# Changing a nanobody against a putative quinol monooxygenase

The target is a putative quinol monooxygenase from Rhodobacterales.

Target sequence: MADPTVRIEGRLICRDRAQADRIAEFLVEHVRLTRAESACLSFEVTRDPADALVFVVSETFVDAAGFAAHKARMVGTVWAEISEGATRDYVVTGLAPADG

Starting nanobody, numbered sequentially along the chain: QVQLVESGGGLVQAGGSLRLSCAASGRTFSRYDMGWFRQAPGKEREFVAAIEGILQYKYYADSVKGRFTISRDNAKNTVYLQMNSLKPEDTAVYYCAAVGPGNENLVEPEEYDYWGQGTQVTVSS

Structure prediction before any mutation:
Amino acid sequence: MADPTVRIEGRLICRDRAQADRIAEFLVEHVRLTRAESACLSFEVTRDPADALVFVVSETFVDAAGFAAHKARMVGTVWAEISEGATRDYVVTGLAPADG
Amino acid sequence: QVQLVESGGGLVQAGGSLRLSCAASGRTFSRYDMGWFRQAPGKEREFVAAIEGILQYKYYADSVKGRFTISRDNAKNTVYLQMNSLKPEDTAVYYCAAVGPGNENLVEPEEYDYWGQGTQVTVSS
């Protein structure tokens, strides 16, 4: 069996400073909620000290279903609202064709 | 309900670049997850790249990472595949595909509901 772990690496790029500051205010709660998901192995979001509009993101989930559950949980949250319009430059790895 | 038309294929020498486009018709393009697949003669269709509509996550096959870039322009209902540093093994028919949001495995062709007709990319040595 191949390793089912799903990894996400990337940058969250805010539209402006006001959005970045708003995101920074909610980040502690967002990280807490994400780390509480049973499928979350790691979740790190750090504001880039060289660019106040950018957050560096590194995430790991046990499998594709866990990653999908994470995405589904975010719908309709305050986090989704305040991050709307920001650019997610994220690359996902570890997905493989099932039984294929 | 969704129609997809690929363009931008052609003949190019190894090391060259091409940009594929996939024009989508139908409502709510911005919510659809979009993928690129390719099929060489005698081979199974293989995943190349995908981009989500809502959350914008991007996915790449290992064989194309660093060389290909997927992007989308929701105002034009178009998804793009920028292919750089092309190799003869990239020769294939490239297909655009689409599916509504919420799918787990965008690398799986069975997850996609809508497919284009394909565009030929030929990379000569």
């Amino acid at each position: 069996m191949a390793d089912p772990t799903v990894r996400i690496e990337g940058r969250l790029i805010c539209r402006d400073r006001a959005q970045a500051d708003r995101i920074a205010e909610f980040l502690v709660e967002h990280v807490r909620l994400t780390r509480a998901e049973s499928a979350c192995l790691s979740f790190e979001v750090t504001r880039d000290p060289a660019d106040a509009l950018v957050f560096v993101v590194s995430e790991t989930f046990v499998d594709a279903a866990g990653f999908a559950a994470h995405k589904a949980r975010m719908v309709g949250t305050v986090w989704a609202e305040i991050s709307e319009g920001a650019t997610r430059d994220y690359v996902v790895t570890g997905l493989a064709p099932a039984d294929g | 309900q969704v129609q997809l038309v690929e363009s931008g294929g052609g003949l190019v020498q190894a090391g060259g670049s091409l940009r594929l486009s996939c024009a989508a018709s139908g409502r709510t393009f911005s919510r659809y997850d979009m993928g690129w697949f390719r099929q060489a003669p005698g081979k199974e269709r293989e995943f190349v790249a995908a981009i989500e509509g809502i959350l914008q996550y991007k996915y790449y096959a290992d064989s194309v990472k660093g060389r290909f870039t997927i992007s989308r322009d929701n105002a034009k209902n178009t998804v793009y595949l920028q292919m750089n540093s092309l190799k003869p093994e990239d020769t294939a028919v490239y297909y655009c595909a689409a599916v509504g949001p919420g799918n787990e495995n965008l690398v799986e062709p069975e997850e996609y509901d809508y497919w284009g007709q394909g565009t030929q990319v030929t990379v000569s040595s």

All structures and binding effects described here are computed estimates, and none has been tested experimentally.

## T to S at position 28

Predicted engagement of the target is essentially unchanged by T to S at position 28. Neither side chain makes a steady target contact from this CDR1 site, so the missing methyl group probably matters little. The starting design remains the current lead.

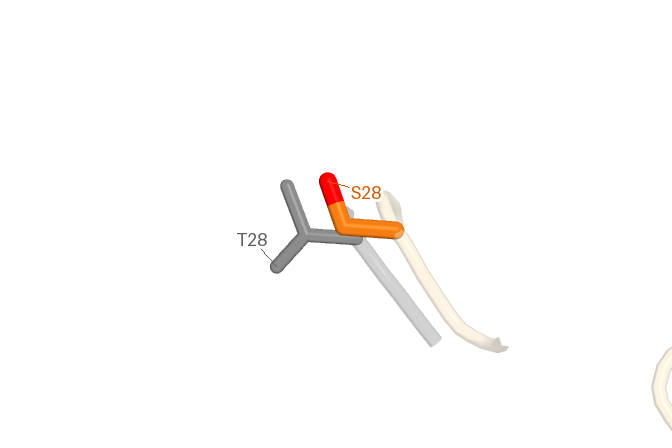
T to S at position 28, with the old side chain gray and the new one orange; target residues, blue in close-ups, are too distant to appear. Here and below, any dashes link polar atoms that lie close in one sampled model; the text follows the consensus of the predictions, so the two can differ.

## Y to W at position 59, V to W at position 107

According to the model, W at both positions decreases binding, and the pair is dropped. In the current lead, Y59 in CDR2 rests against the target's F67, V92 and L95 and hydrogen-bonds to its K71. V107 in CDR3 lies along the target's L95, A96 and P97. The variant cannot be placed reliably; either bulky ring might crowd its site.

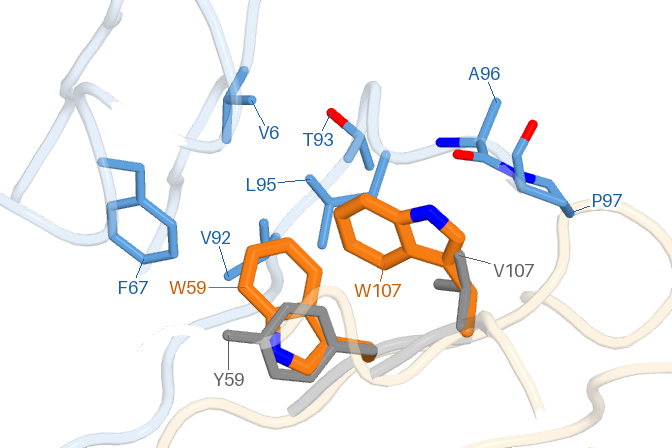
Y to W at position 59 and V to W at position 107, overlaid on the earlier pose near target F67, V92, L95, A96 and P97.

## Y to L at position 57, E to L at position 108

With L at both positions, the target is expected to be held more weakly, so neither change is kept. Y57 in CDR2 nestles among the target's I8, F67, K71, Y90 and V92, bridging helix and strands. E108 in CDR3 touches the target's P97 and A98 and hydrogen-bonds to the A98 backbone. The variant's pose is uncertain, and this pairing cannot separate the two effects.

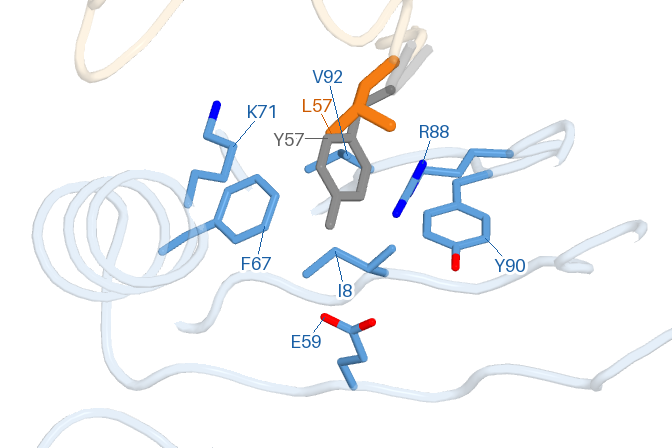
Y to L at position 57, with target I8, F67, K71, Y90 and V92.

## E to I at position 104

The predicted effect of E to I at position 104 is negligible, and the current lead stands. This CDR3 residue trades contact with the target's A68 for contact with A64 on the same helix. These small alanines apparently accept either a charged or an aliphatic neighbor.

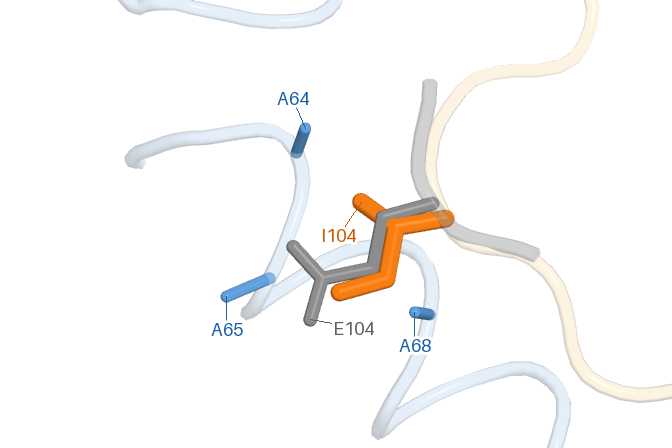
E to I at position 104, with target A64, A65 and A68.

## E to V at position 108

For E to V at position 108, the forecast is level binding, and the change is not adopted. Valine still touches the target's P97 and A98 but cannot make the side-chain hydrogen bond to the A98 backbone. That bond, and the negative charge, therefore seem dispensable.

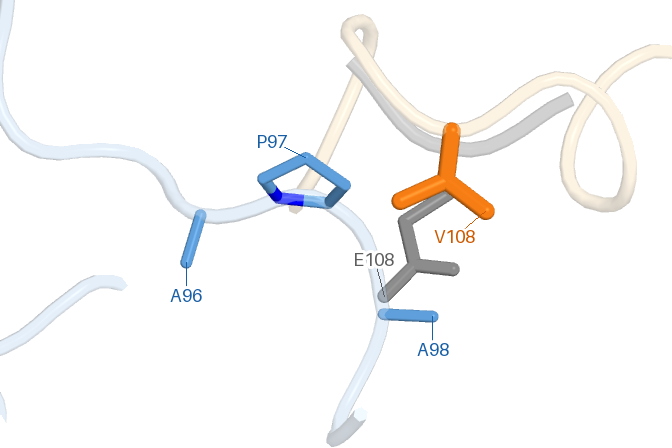
E to V at position 108, with target A96, P97 and A98.

## Y to L at position 57

Modeled engagement wanes with Y to L at position 57 alone, so Y57 stays. No dependable pose emerges. Leucine is hydrophobic but shorter than tyrosine, and probably cannot fill the space among the target's I8, F67, K71, Y90 and V92. This change could by itself account for the earlier paired result.

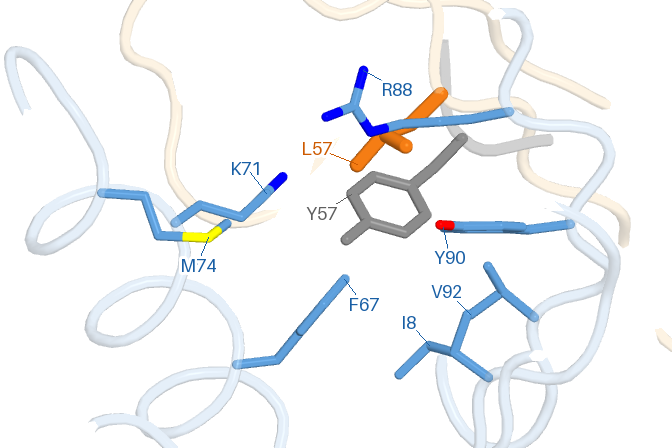
Y to L at position 57, with target I8, F67, K71, M74, Y90 and V92.

## Y to V at position 59

The model has Y to V at position 59 decreasing binding sharply, and Y59 is retained. The variant's placement is unresolved. Valine has no hydroxyl to offer the target's K71, and likely lacks the reach to cover its F67, V92 and L95.

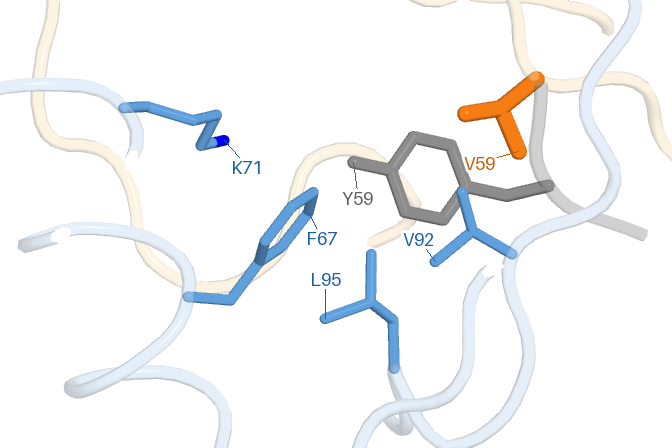
Y to V at position 59, with target F67, K71, V92 and L95.

## L to F at position 55

Should L to F at position 55 be adopted, the target is predicted to be held more tightly. Leucine at this CDR2 site touches only the target's K71, whereas phenylalanine also reaches M74, V75 and R88. A broad ring plausibly suits this patch, since the long stems of lysine and arginine offer nonpolar surface too. Elsewhere, the binder's E52 now packs against target K71, while its Y59 loses touch with target F67. This variant becomes the current lead.

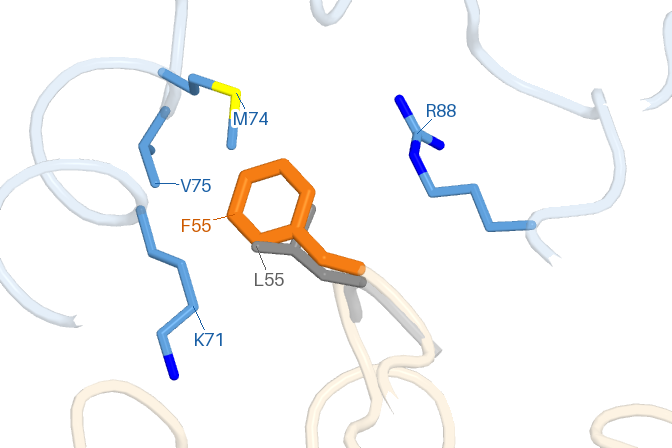
L to F at position 55, with target K71, M74, V75 and R88.

## F to T at position 55, L to T at position 106

The computed effect of T at both positions is a large loss of binding, and the pair is discarded. The model settles on no clear pose. L106 in CDR3 only grazes the target's L95, so removing the well-packed F55 ring is the likelier cause, although neither change is tested alone.

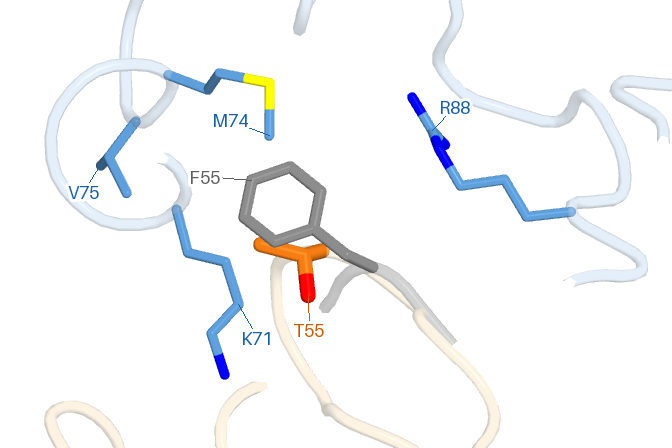
F to T at position 55, with target K71, M74, V75 and R88.

## F to M at position 55, Y to H at position 59

With M at position 55 and H at position 59, predicted binding is far down, and the current lead stands. The complex cannot be modeled with confidence. Flexible methionine may cover the target's M74 and V75 poorly, or the smaller, more polar histidine may suit its V92 and L95 less well than tyrosine does.

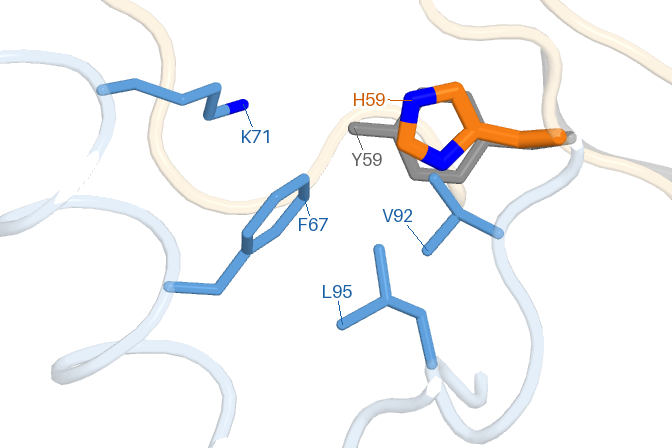
Y to H at position 59, with target F67, K71, V92 and L95.

## V to L at position 107, E to G at position 108

Predicted engagement strengthens with L at position 107 and G at position 108, making this variant the current lead. L107 keeps the target's L95 and P97 but gives up A96. G108 makes no steady contact, and the binder's N105 stops packing against target L95. These contacts do not explain the gain, and neither change can be credited alone.

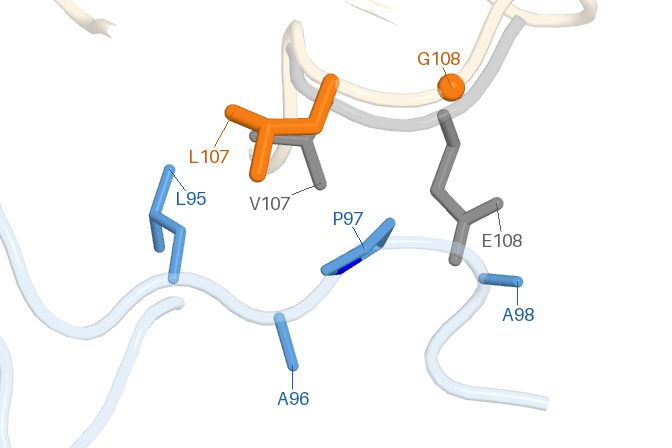
V to L at position 107 and E to G at position 108, with target L95, A96, P97 and A98.

## Y to F at position 57, Y to L at position 59

According to the model, F at position 57 with L at position 59 greatly decreases binding, so both tyrosines stay. No trustworthy pose is found. Position 57 loses only its hydroxyl, while position 59 loses both the ring that meets the target's V92 and L95 and the hydroxyl that can bond to its K71. The earlier valine result casts suspicion on position 59, without clearing F57.

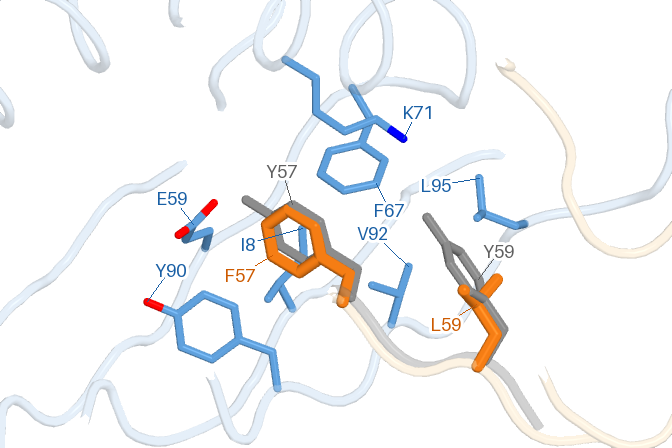
Y to F at position 57 and Y to L at position 59, with target I8, F67, K71, Y90, V92 and L95.

## K to V at position 58

With K to V at position 58, the target is expected to be held much more weakly, and K58 is kept. This CDR2 lysine forms a salt bridge with the target's D89, while its backbone hydrogen-bonds to the backbone of target Y90 and V92, as in a β-sheet. Valine preserves that pairing and touches target V91, but the bridge disappears, as does the packing of binder E52 against target K71. The positive charge appears to matter beyond the backbone pairing.

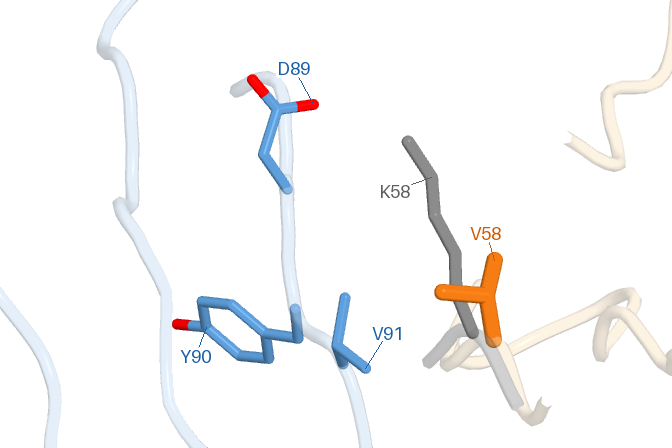
K to V at position 58, with target D89, Y90 and V91.

## E to F at position 104

The predicted effect of E to F at position 104 is weaker binding, so E104 stays. In the current lead, glutamate touches the target's A65 and A68; phenylalanine retains only A68, and binder E52 no longer packs against target K71. Since isoleucine was tolerated earlier, the ring's shape is a likelier problem than the lost charge.

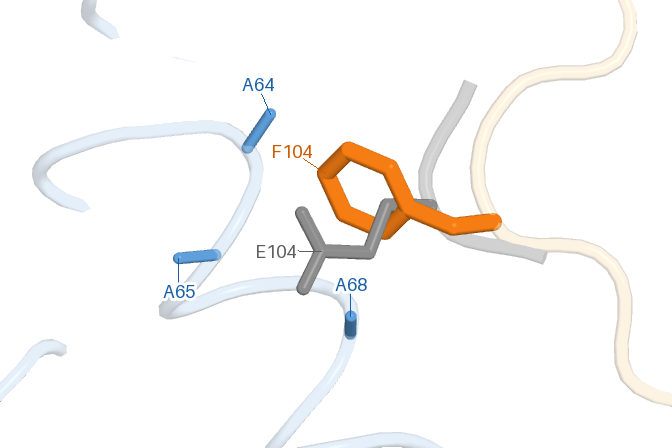
E to F at position 104, with target A64, A65 and A68.

## G to L at position 108

For G to L at position 108, the forecast is stronger binding, and the variant becomes the current lead. Leucine reaches the target's A98, where glycine had no steady contact, and the binder's N105 regains its packing against target L95. Added nonpolar contact and a better-seated CDR3 may both contribute. L108 appeared earlier alongside L57, which may have masked any benefit.

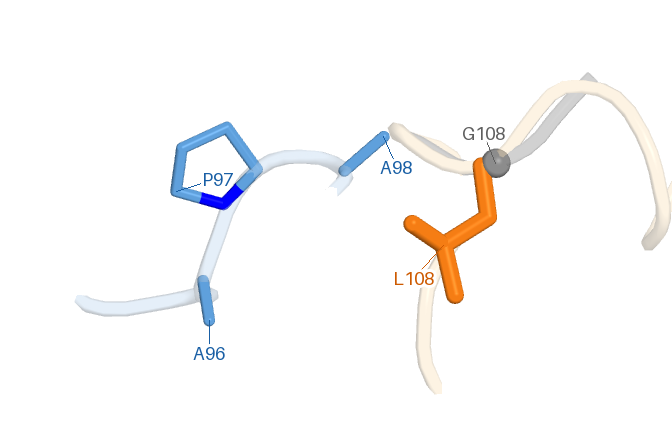
G to L at position 108, with target A96, P97 and A98.

## K to D at position 58

Modeled engagement falls steeply with K to D at position 58, and the change is rejected. Aspartate only brushes the target's R88 and Y90, with neither the salt bridge nor the backbone pairing. The binder's F55, Y57 and Y60 lose target R88, I8 and V91, respectively, although its L108 gains target P97. Repulsion from the target's D89 probably compounds the loss of the bridge.

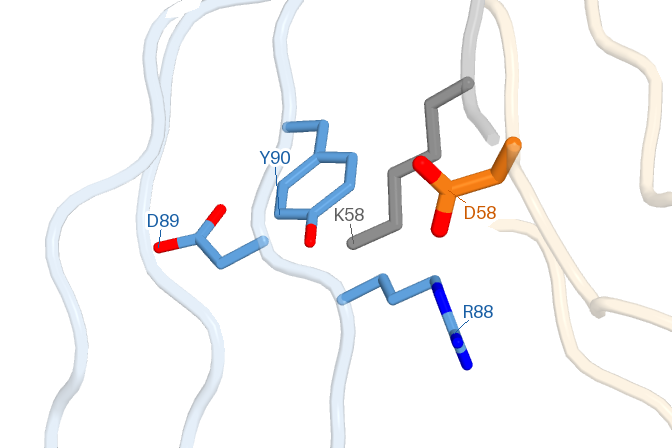
K to D at position 58, with target R88, D89 and Y90.

## Y to E at position 57

The model has Y to E at position 57 decreasing binding severely, so Y57 remains. The binding geometry is left uncertain. Glutamate removes the ring and would put a charge among the target's largely hydrophobic I8, F67, Y90 and V92, which is probably costly even with its K71 nearby.

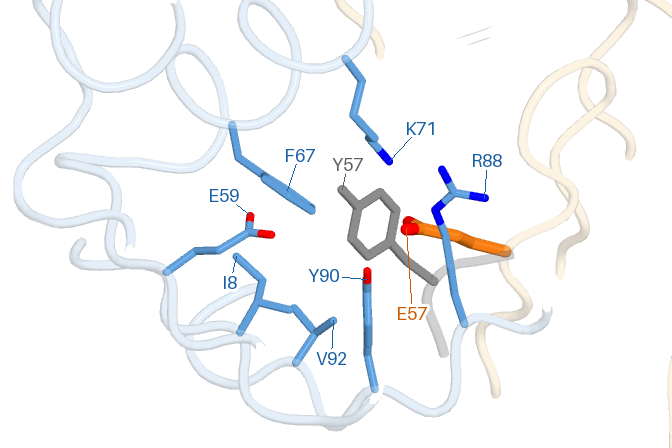
Y to E at position 57, with target I8, E59, F67, K71, Y90 and V92.

## F to L at position 55

Should position 55 revert from F to L, the target is predicted to be held far more weakly, so F55 stays. Leucine touches the target's K71 and M74 but misses V75 and R88. This supports the inference that the ring's breadth is what counts here.

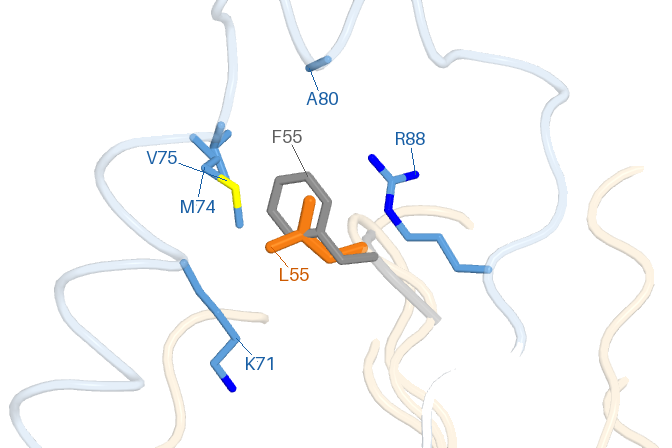
F to L at position 55, with target K71, M74, V75 and R88.

## N to S at position 105

The computed effect of N to S at position 105 is a large drop in binding, and N105 is retained. This CDR3 asparagine rests on the target's L95 and hydrogen-bonds to its A96 backbone; serine, probably too short, makes no steady contact. Binder E104 also loses target A65. New contacts from binder Q56 to the target's A86 backbone, and from binder L108 to target P97, apparently do not compensate.

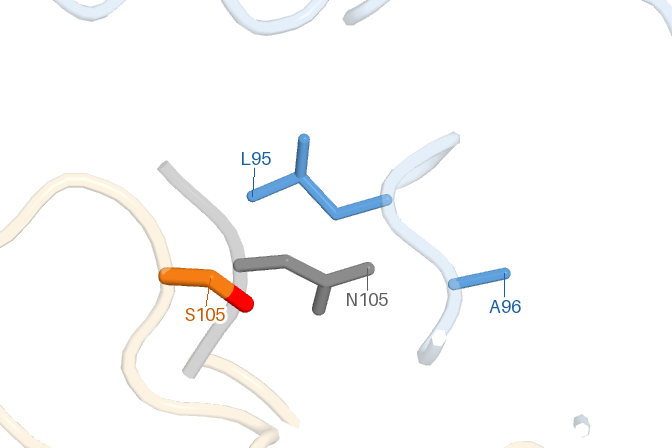
N to S at position 105, with target L95 and A96.

## The final design and what the target wants

The best design overall carries L to F at position 55, V to L at position 107 and E to L at position 108. Its predicted binding is far better than that of the starting design, and its interface is modeled with confidence.

Final sequence: QVQLVESGGGLVQAGGSLRLSCAASGRTFSRYDMGWFRQAPGKEREFVAAIEGIFQYKYYADSVKGRFTISRDNAKNTVYLQMNSLKPEDTAVYYCAAVGPGNENLLLPEEYDYWGQGTQVTVSS

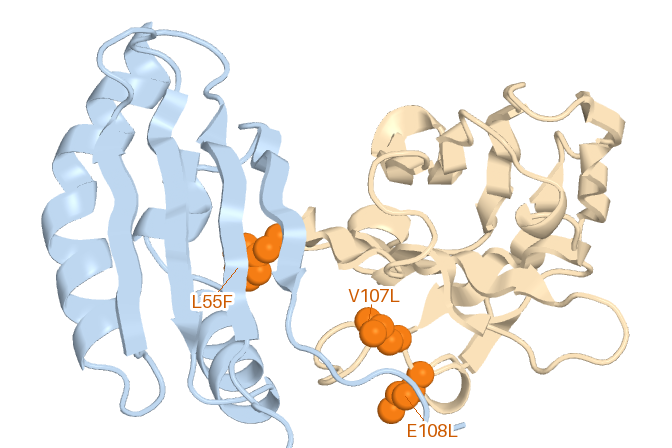
The final complex, with the target pale blue, the binder pale orange and the side chains that differ from the start as orange spheres.

The predictions favor an aromatic CDR2 laid across the target's helix and strands. The binder's F55 covers target K71, M74, V75 and R88; its Y57 sits among target I8, F67, K71, Y90 and V92; and its Y59 meets target V92 and L95. They also favor a positive K58 opposite target D89, with its backbone paired to the target strand. The binder's E52 forms a salt bridge with target K71 and its framework Y60 touches target V91, though neither is varied here.

In CDR3, the predictions favor N105 for reaching the target's A96 backbone, and leucines at positions 107 and 108 against the target loop from L95 to A98, although the benefit of L107 is never isolated. Binder position 104 tolerates E or I, and position 28 tolerates T or S.

In the binder, the predictions argue against smaller nonaromatic side chains at positions 55, 57 and 59, negative charge at 57 or 58, losing the positive charge at 58, phenylalanine at 104, and shortening N105 to serine.